Designing a minibinder against an Lrp/AsnC family regulator

A phenylalanine near the end of the target's last strand is the landmark of this site, a large aromatic ring in a stretch rich in threonine and leucine. The target is an Lrp/AsnC family transcriptional regulator from the Rhizobium/Agrobacterium group, possibly just one domain of it, and the binder has 90 residues. All structures and binding outcomes here are computed, not measured.

Target sequence: MKPIFVQLRCAPGKTYEVADAIYKTELVSELYSTSGDWDLLLKIYLPEGEEIGKFVNEKIASIAGIERSLTTLTFTAF

Starting binder: SLSPEIRRKIEELARLLASEMGMSLETARRIVERLVRKAKSKPPGTNVIGFVDKDGNVLEYEEPAKPGKPIKAPVPESAPVQLIIQFPSR

Predicted structure:
């Protein structure tokens, strides 16, 4: 099962609230607070056959306080 | 030519991209295949990075992978998805 990674930038002062809301969804395998241009890093394992856009949009995009997200998809040929 | 294993990974990534961006699988496959072929043409360990916007345009970068260092490609504000593709050294 291949993970996807999502980085979030949160509204000022909202990072804890966003992280708590994400944690309560029980959808992410790992959640980290980060420094720099992004506030949170999510690692998510999706079930086979479920569309990423629908999964992410329905569950995470509904959380207030998220200003920006970046989804990273990877390919390593080994 | 691309091996069957590489083509399988292209299809998997293309389906993810198509779903995330709401684009056709055919368009997503063309984007992914182009980036994979670019990465295959580069020295092993080169990161090929594609930022994909909602219209299917791709802004491409390449960098040698640096052990223990993060990738520093600039992230366009208009691109909600990035693809990172590497053919590692053997």
């Amino acid at each position: 099962m291949k993970p996807i990674f999502v980085q979030l930038r949160c509204a000022p002062g909202k990072t804890y609230e966003v992280a708590d809301a994400i944690y309560k969804t029980e959808l992410v395998s790992e959640l980290y607070s980060t420094s720099g241009d992004w506030d949170l890093l999510l690692k998510i394992y999706l079930p086979e056959g479920e569309e990423i856009g629908k999964f992410v949009n329905e569950k995470i995009a509904s959380i207030a306080g998220i200003e920006r997200s970046l989804t990273t998809l990877t390919f390593t040929a080994f | 030519s691309l091996s069957p294993e590489i083509r399988r990974k292209i299809e998997e990534l293309a389906r993810l991209l198509a779903s995330e961006m709401g684009m056709s699988l055919e368009t997503a496959r063309r984007i992914v295949e182009r980036l994979v072929r670019k990465a295959k043409s580069k020295p092993p360990g080169t990161n090929v990075i594609g930022f994909v916007d909602k219209d299917g345009n791709v802004l491409e970068y390449e960098e040698p992978a640096k052990p223990g260092k993060p990738i520093k490609a600039p992230v366009p504000e208009s691109a909600p998805v990035q693809l990172i593709i590497q053919f590692p050294s053997r």

At the start, the binder's third strand pairs with the target's strand from Thr71 to Ala77. The loop before it reaches target Arg9 and Arg68, and the binder's first helix lies across target Phe75, Leu73 and Ile52. Swaps are always made in the binder, and each variant is compared with the parent sequence, meaning the best design so far.

1. What happens on changing valine 75 to glutamine and isoleucine 85 to leucine? The valine rests on target Leu70, and the isoleucine on target Phe75. Result: The variant is predicted to bind worse, and no reliable complex emerges. Glutamine puts a polar group at a greasy contact, while leucine lacks the branching near the backbone that suits a strand. Either could be responsible.

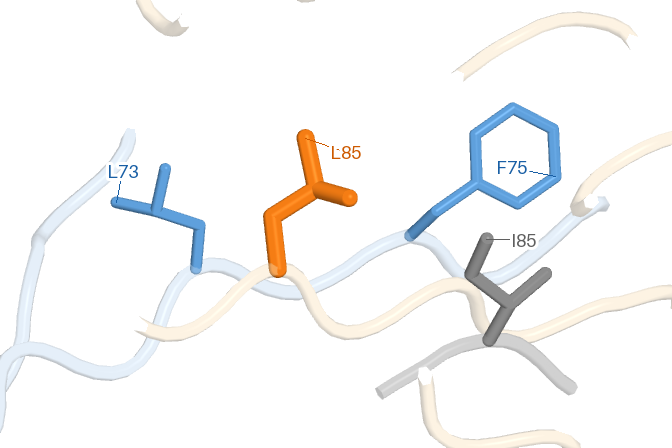
Isoleucine 85 to leucine, overlaid on the parent's pose near target Leu73 and Phe75, with the old side chain gray, the new one orange and target residues blue. Each close-up shows one of several predicted models, with close polar atoms joined by dashes; some don't hold up in repeat predictions, and the text doesn't count them.

2. How about leucine 13 to isoleucine with isoleucine 84 to methionine? The leucine covers target Leu73 and Phe75. The isoleucine touches target Thr72 and pairs through its backbone with Leu73 and Phe75. Result: The pair is predicted to be deleterious, leaving the binder's position uncertain. Both swaps stay hydrophobic, so shape may matter: branching near the backbone moves into a helix and out of a strand, the less favorable arrangement for each.

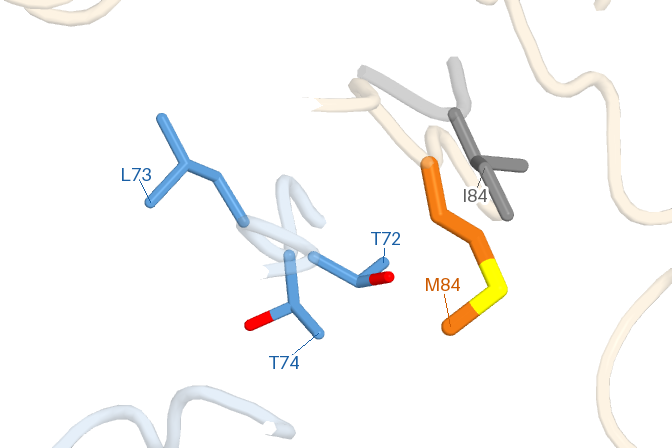
Isoleucine 84 to methionine, beside target Thr72, Leu73 and Thr74.

3. What if leucine 16 to valine accompanies isoleucine 85 to leucine? These residues lie against target Ile52 and Phe75, respectively. Result: Predicted binding is worse, with no dependable docking. Valine is shorter and less suited to a helix, but Leu85 also appears in variant 1, which casts some suspicion on that swap.

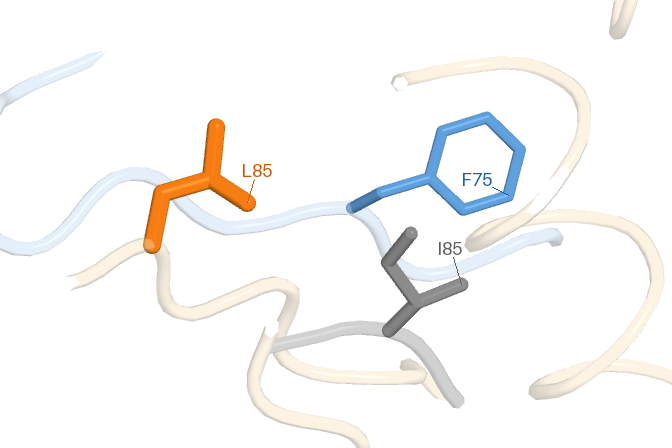
Isoleucine 85 to leucine, overlaid on the parent's pose at target Phe75.

4. What comes of alanine 79 to serine and glutamine 86 to lysine? The alanine only grazes target Arg68 and Leu70, while the glutamine forms backbone hydrogen bonds with target Phe75 and Ala77. Result: This variant is predicted to bind worse and cannot be placed with confidence. Lysine could make the same backbone bonds, so the old contacts do not explain the loss.

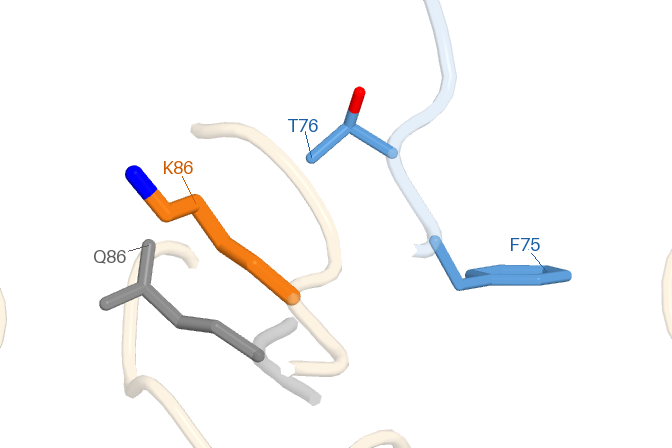
Glutamine 86 to lysine, near target Phe75 and Thr76.

5. What about lysine 9 to glutamine with glutamine 82 to methionine? The lysine touches target Phe75 and hydrogen-bonds to the backbone of Thr76. The glutamine lies over target Leu70 and Thr72, hydrogen-bonds to Thr72, and pairs with Thr71 and Leu73. Result: The swaps are predicted to be beneficial, and this becomes the parent sequence. Binder Gln9 and Met82 keep the packing and strand pairing but give up the other hydrogen bonds, while binder Ala79 gains a backbone bond to target Arg68. Methionine plausibly suits the nonpolar Leu70 better, though neither swap is tested alone.

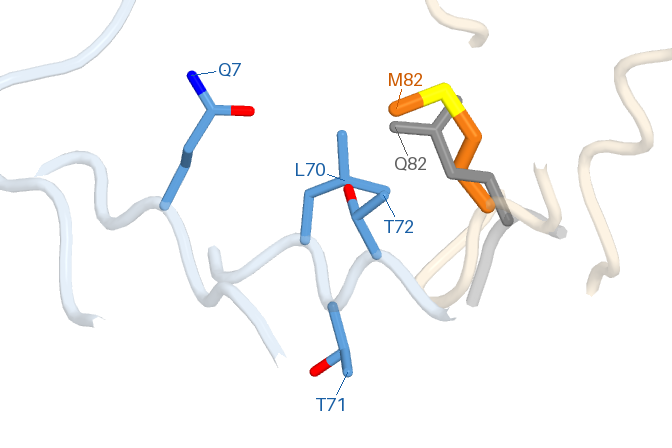
Glutamine 82 to methionine, among target Gln7, Leu70, Thr71 and Thr72.

6. How does proline 76 to threonine fare alongside leucine 83 to arginine? The proline's backbone bonds to target Arg68, and the leucine sits against target Leu73. Result: The variant is predicted to bind far worse, with no trustworthy pose. Arginine brings charge to a hydrophobic contact, and losing proline may also loosen the loop.

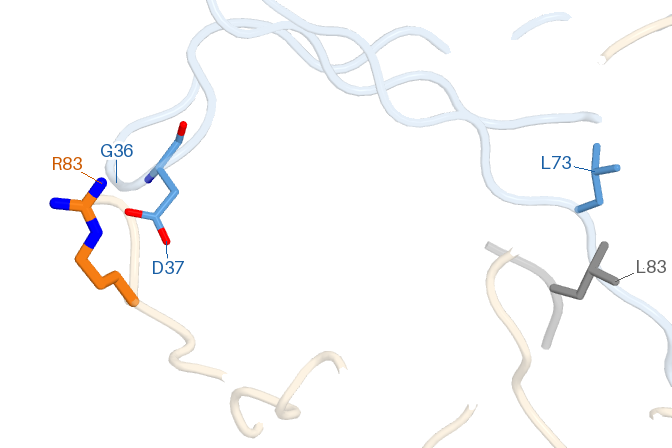
Leucine 83 to arginine, overlaid on the parent's pose near target Gly36, Asp37 and Leu73.

7. What follows from alanine 79 to glycine and isoleucine 85 to alanine? The alanine has its backbone bond to target Arg68, and the isoleucine contacts target Phe75. Result: The predicted effect is strongly deleterious, and the complex is unresolved. Alanine probably leaves the aromatic ring poorly covered, while glycine makes the loop more flexible.

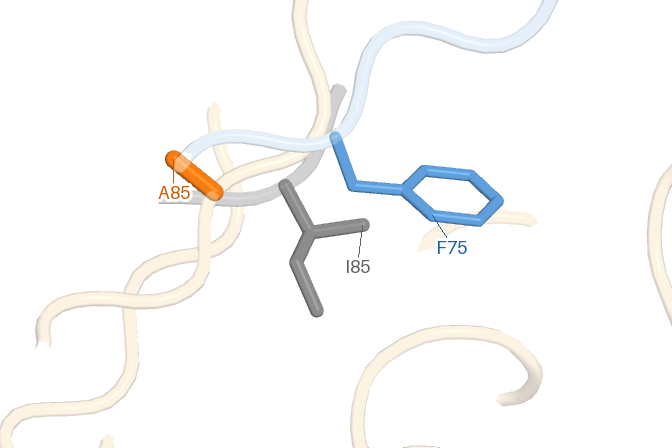
Isoleucine 85 to alanine, overlaid on the parent's pose at target Phe75.

8. What of valine 36 to leucine and glutamate 77 to lysine? The valine meets target Phe75 from the second helix. The glutamate forms salt bridges with target Arg9 and Arg68, plus a backbone bond to Arg68. Result: Binding is predicted to be much worse, and no convincing arrangement appears. Lysine would likely be repelled by the arginines, although crowding by the larger leucine may contribute.

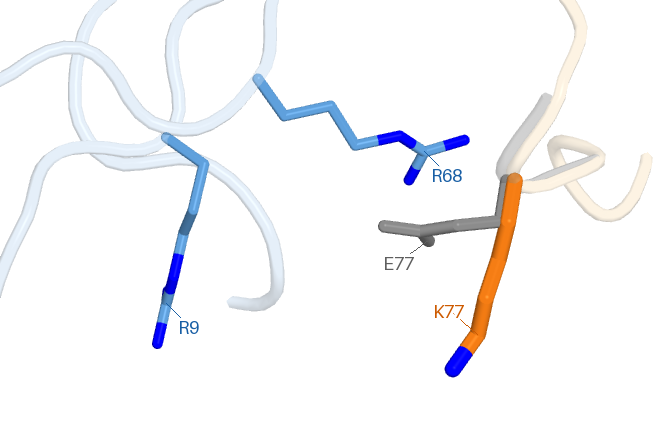
Glutamate 77 to lysine, facing target Arg9 and Arg68.

9. And leucine 17 to isoleucine with glutamate 77 to tyrosine? The leucine just brushes target Leu73, and the glutamate bridges the same arginines. Result: The combination is predicted to be deleterious. Binder Ile17 now packs against target Leu73, and the first helix gains contacts with target Phe75, Glu48 and Lys2. Binder Tyr77 rests on target Arg68, but the salt bridges and the bond from binder Ala79 disappear. Together with variant 8, this suggests the arginines favor an acidic partner.

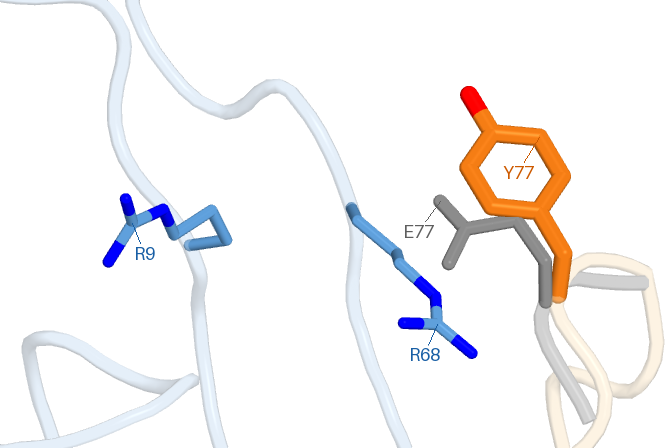
Glutamate 77 to tyrosine, facing target Arg9 and Arg68.

10. What do isoleucine 6 to glutamate and serine 19 to arginine do? The isoleucine has slight contact with target Phe75, and in this parent the serine bonds to the backbone of target Lys54. Result: The variant is predicted to bind worse. Binder Glu6 lies against target Phe75, Arg19 bonds to the backbone of target Glu50 instead, and Leu13 reaches target Thr74. An acid beside the ring may be costly, but the contacts give no clear explanation.

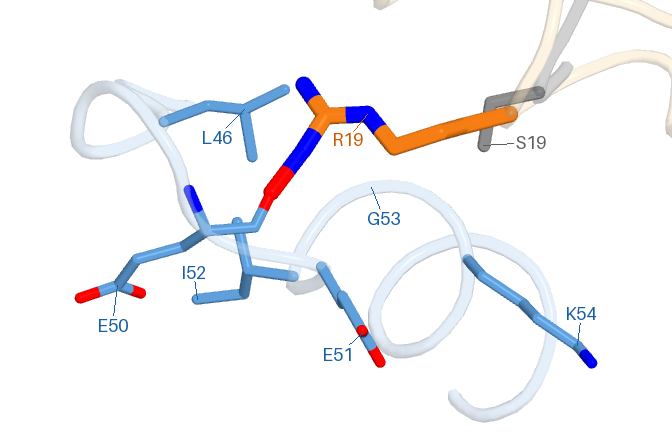
Serine 19 to arginine, beside target Leu46 and Glu50 through Lys54.

11. How do glutamine 9 to isoleucine and glutamate 20 to leucine compare? The glutamine touches target Phe75. The glutamate touches target Gly53 and Thr71 and hydrogen-bonds to Asn57. Result: The pair is predicted to be neutral, so the parent sequence stays. Binder Ile9 keeps the ring contact, and Leu20 extends to target Val56 and Leu73, with a backbone bond to Asn57. Binder Leu13, however, loses target Leu73, so gain and loss may cancel.

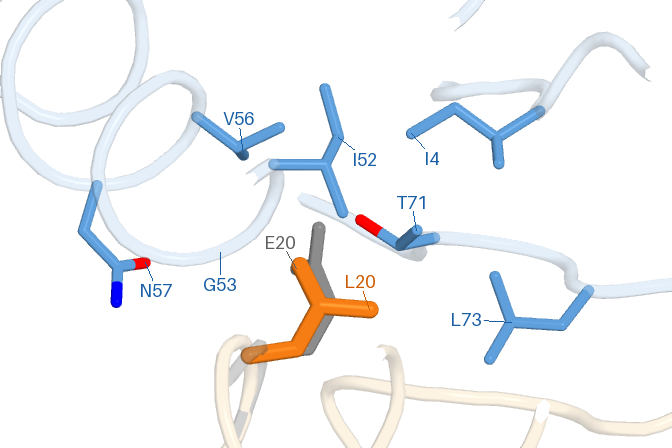
Glutamate 20 to leucine, among target Ile52, Gly53, Val56, Asn57, Thr71 and Leu73.

12. What happens with leucine 16 to glutamine and proline 88 to serine? The leucine now lies against target Leu46, and the proline against target Thr76 and Phe78. Result: This variant is predicted to bind better and becomes the parent sequence. Binder Ser88 keeps Phe78 and adds backbone pairing with target Ala77, perhaps because serine has the amide hydrogen that proline lacks. Binder Gln16 only skims target Lys2 and Leu73. Binder Gln9 gains a bond to the backbone of target Thr76, while Glu12 approaches the like-charged target Glu48.

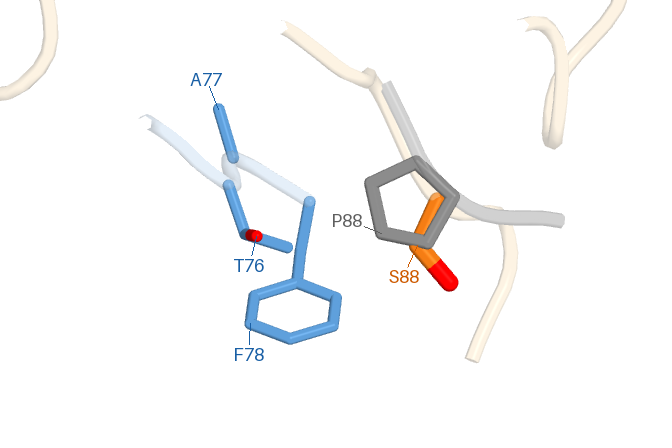
Proline 88 to serine, beside target Thr76, Ala77 and Phe78.

13. What if glutamine 16 to leucine comes with glutamine 86 to glutamate? The first makes little target contact, and the second pairs with target Phe75 and Ala77. Result: The predicted effect is neutral, and neither swap is kept. Binder Leu16 only grazes target Leu46 and Leu73, and Glu86 preserves the pairing. The bond from binder Gln9 and the like-charge approach of Glu12 both vanish. That leucine can return without evident cost hints that Ser88 drives the previous gain.

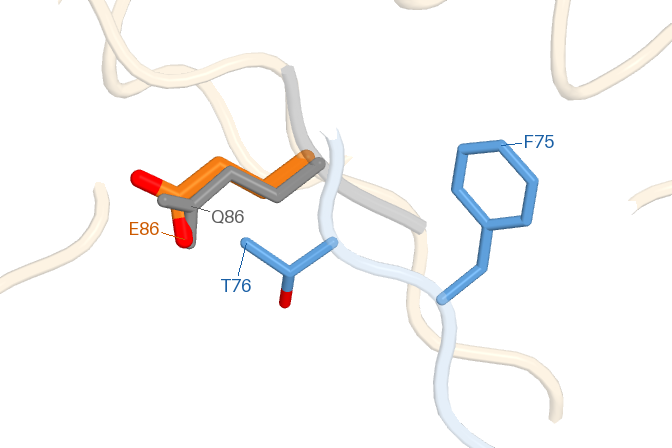
Glutamine 86 to glutamate, near target Phe75 and Thr76.

14. What about leucine 13 to glutamate and methionine 82 to histidine? The leucine spans target Leu73 and Phe75, while the methionine covers target Leu70 and Thr72 within the paired strand. Result: A large loss of binding is predicted, with no credible docking. Burying glutamate against hydrophobic residues is a likely penalty, and the rigid histidine may also fit poorly.

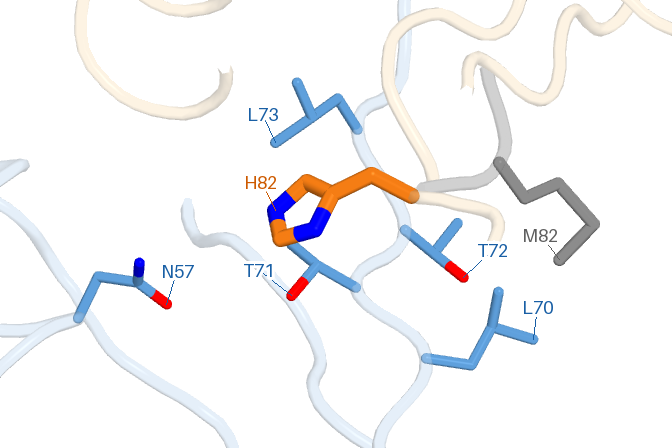
Methionine 82 to histidine, overlaid on the parent's pose near target Asn57 and Leu70 through Leu73.

15. How does leucine 83 to lysine do with glutamine 86 to arginine? The leucine contacts target Leu73, and the glutamine pairs with target Phe75 and Ala77. Result: The swaps are predicted to be strongly deleterious, and the binder's placement is unclear. As in variant 6, charge replaces a hydrophobic partner of Leu73. Variant 4 also has a positive residue at binder position 86, so both swaps are suspect.

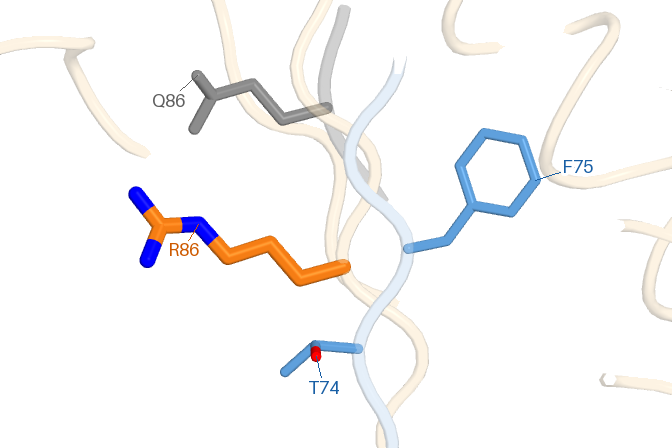
Glutamine 86 to arginine, overlaid on the parent's pose near target Thr74 and Phe75.

16. What comes of glutamate 20 to aspartate and isoleucine 84 to phenylalanine? The glutamate rests on target Thr71, and the isoleucine on target Thr72 within the paired strand. Result: The variant is predicted to bind worse. Binder Asp20 hardly reaches the target, and Phe84 keeps the backbone pairing but loses the packing on Thr72. Binder Gln9 also loses its hydrogen bond. A shorter acid and a bulkier ring both seem to fit less closely.

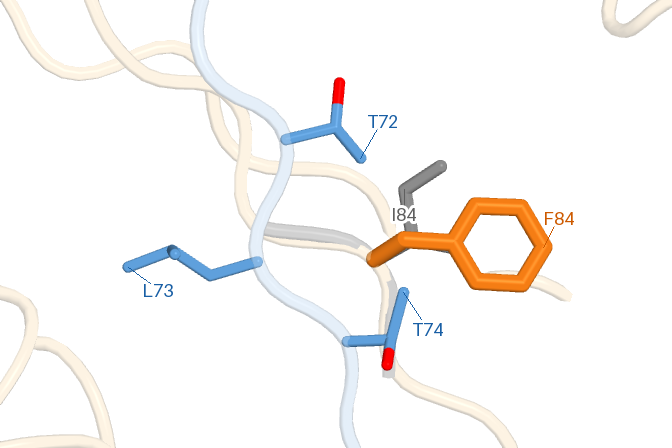
Isoleucine 84 to phenylalanine, beside target Thr72, Leu73 and Thr74.

17. What if glutamate 20 to aspartate is paired with isoleucine 85 to methionine? The old residues touch target Thr71 and Phe75, respectively. Result: Predicted binding is far worse. Binder Asp20 only brushes target Gly53 and Asn57, while Met85 still meets Phe75. The bond from binder Gln9 is lost, as is the salt bridge from Glu77 to target Arg9. The steeper drop than in variant 16 suggests that position 85 needs isoleucine's shape as well as its hydrophobicity.

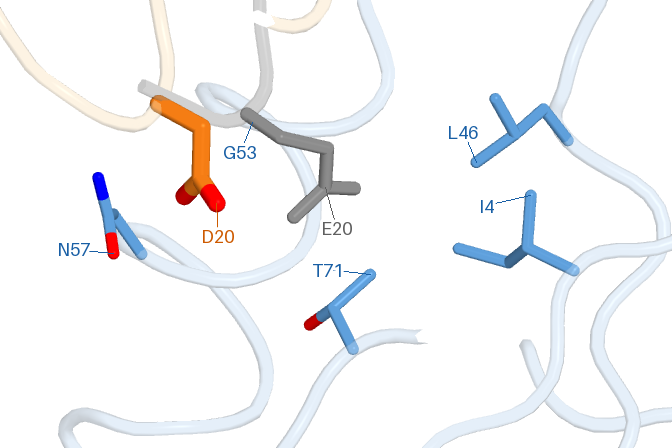
Glutamate 20 to aspartate, among target Ile4, Leu46, Gly53, Asn57 and Thr71.

18. What do leucine 13 to methionine and glutamate 20 to leucine do together? The leucine covers target Leu73 and Phe75, and the glutamate touches target Thr71. Result: They are predicted to be beneficial and are carried forward. Binder Met13 spans target Leu73, Thr74 and Phe75. Binder Leu20 nestles among target Ile52, Gly53, Val56, Thr71 and Leu73, with a backbone bond to Asn57. Binder Ile6, Ile10 and Arg15 gain contacts with target Ala77, Phe75 and Glu51, respectively, while Gln9 and Ser19 lose their bonds to target Thr76 and Lys54. Unlike in variant 11, position 13 keeps Leu73, so flexible methionine may accommodate Leu20 better, although the backgrounds differ.

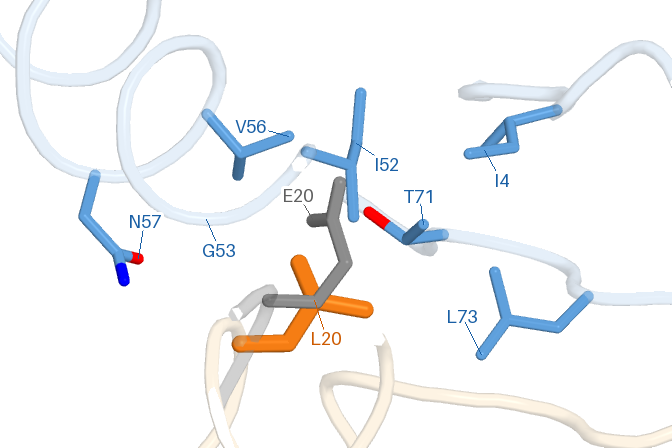
Glutamate 20 to leucine, among target Ile4, Ile52, Gly53, Val56, Asn57, Thr71 and Leu73.

Variant 18 is the best design overall, combining the swaps of variants 5, 12 and 18. It is predicted to bind far better than the start, with a confidently modelled interface.

Final binder: SLSPEIRRQIEEMARQLASLMGMSLETARRIVERLVRKAKSKPPGTNVIGFVDKDGNVLEYEEPAKPGKPIKAPVPESAPVMLIIQFSSR

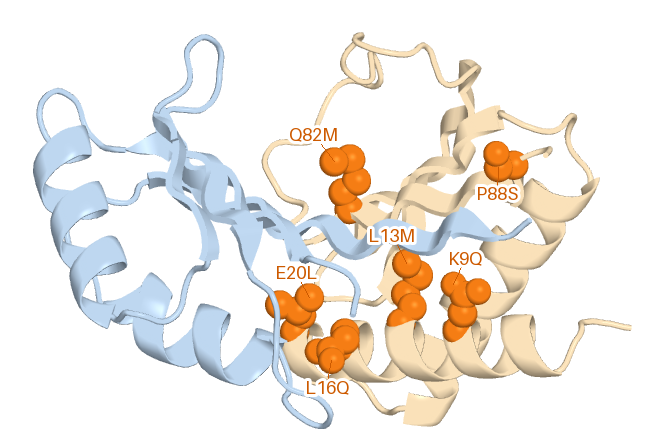
The final complex, with the target pale blue, the binder pale orange and side chains that differ from the start as orange spheres.

What does this target want from a binder? The predictions favor a strand that pairs with target Thr71 through Ala77, with hydrophobic side chains covering target Leu70, Leu73 and Phe75. In the binder, that means methionine at 82, leucine at 83, isoleucine at 84 and 85, and a residue such as serine at 88 that can extend the pairing. The first helix does best with methionine at 13 and leucine at 20 together, and the loop with glutamate at 77 facing target Arg9 and Arg68.

Because the swaps come in pairs, individual preferences remain inferences. Still, the predictions argue against charge at binder positions 13 and 83, positive residues at 77 and 86, aspartate at 20, and replacing either isoleucine at 84 or 85, even with another hydrophobic residue.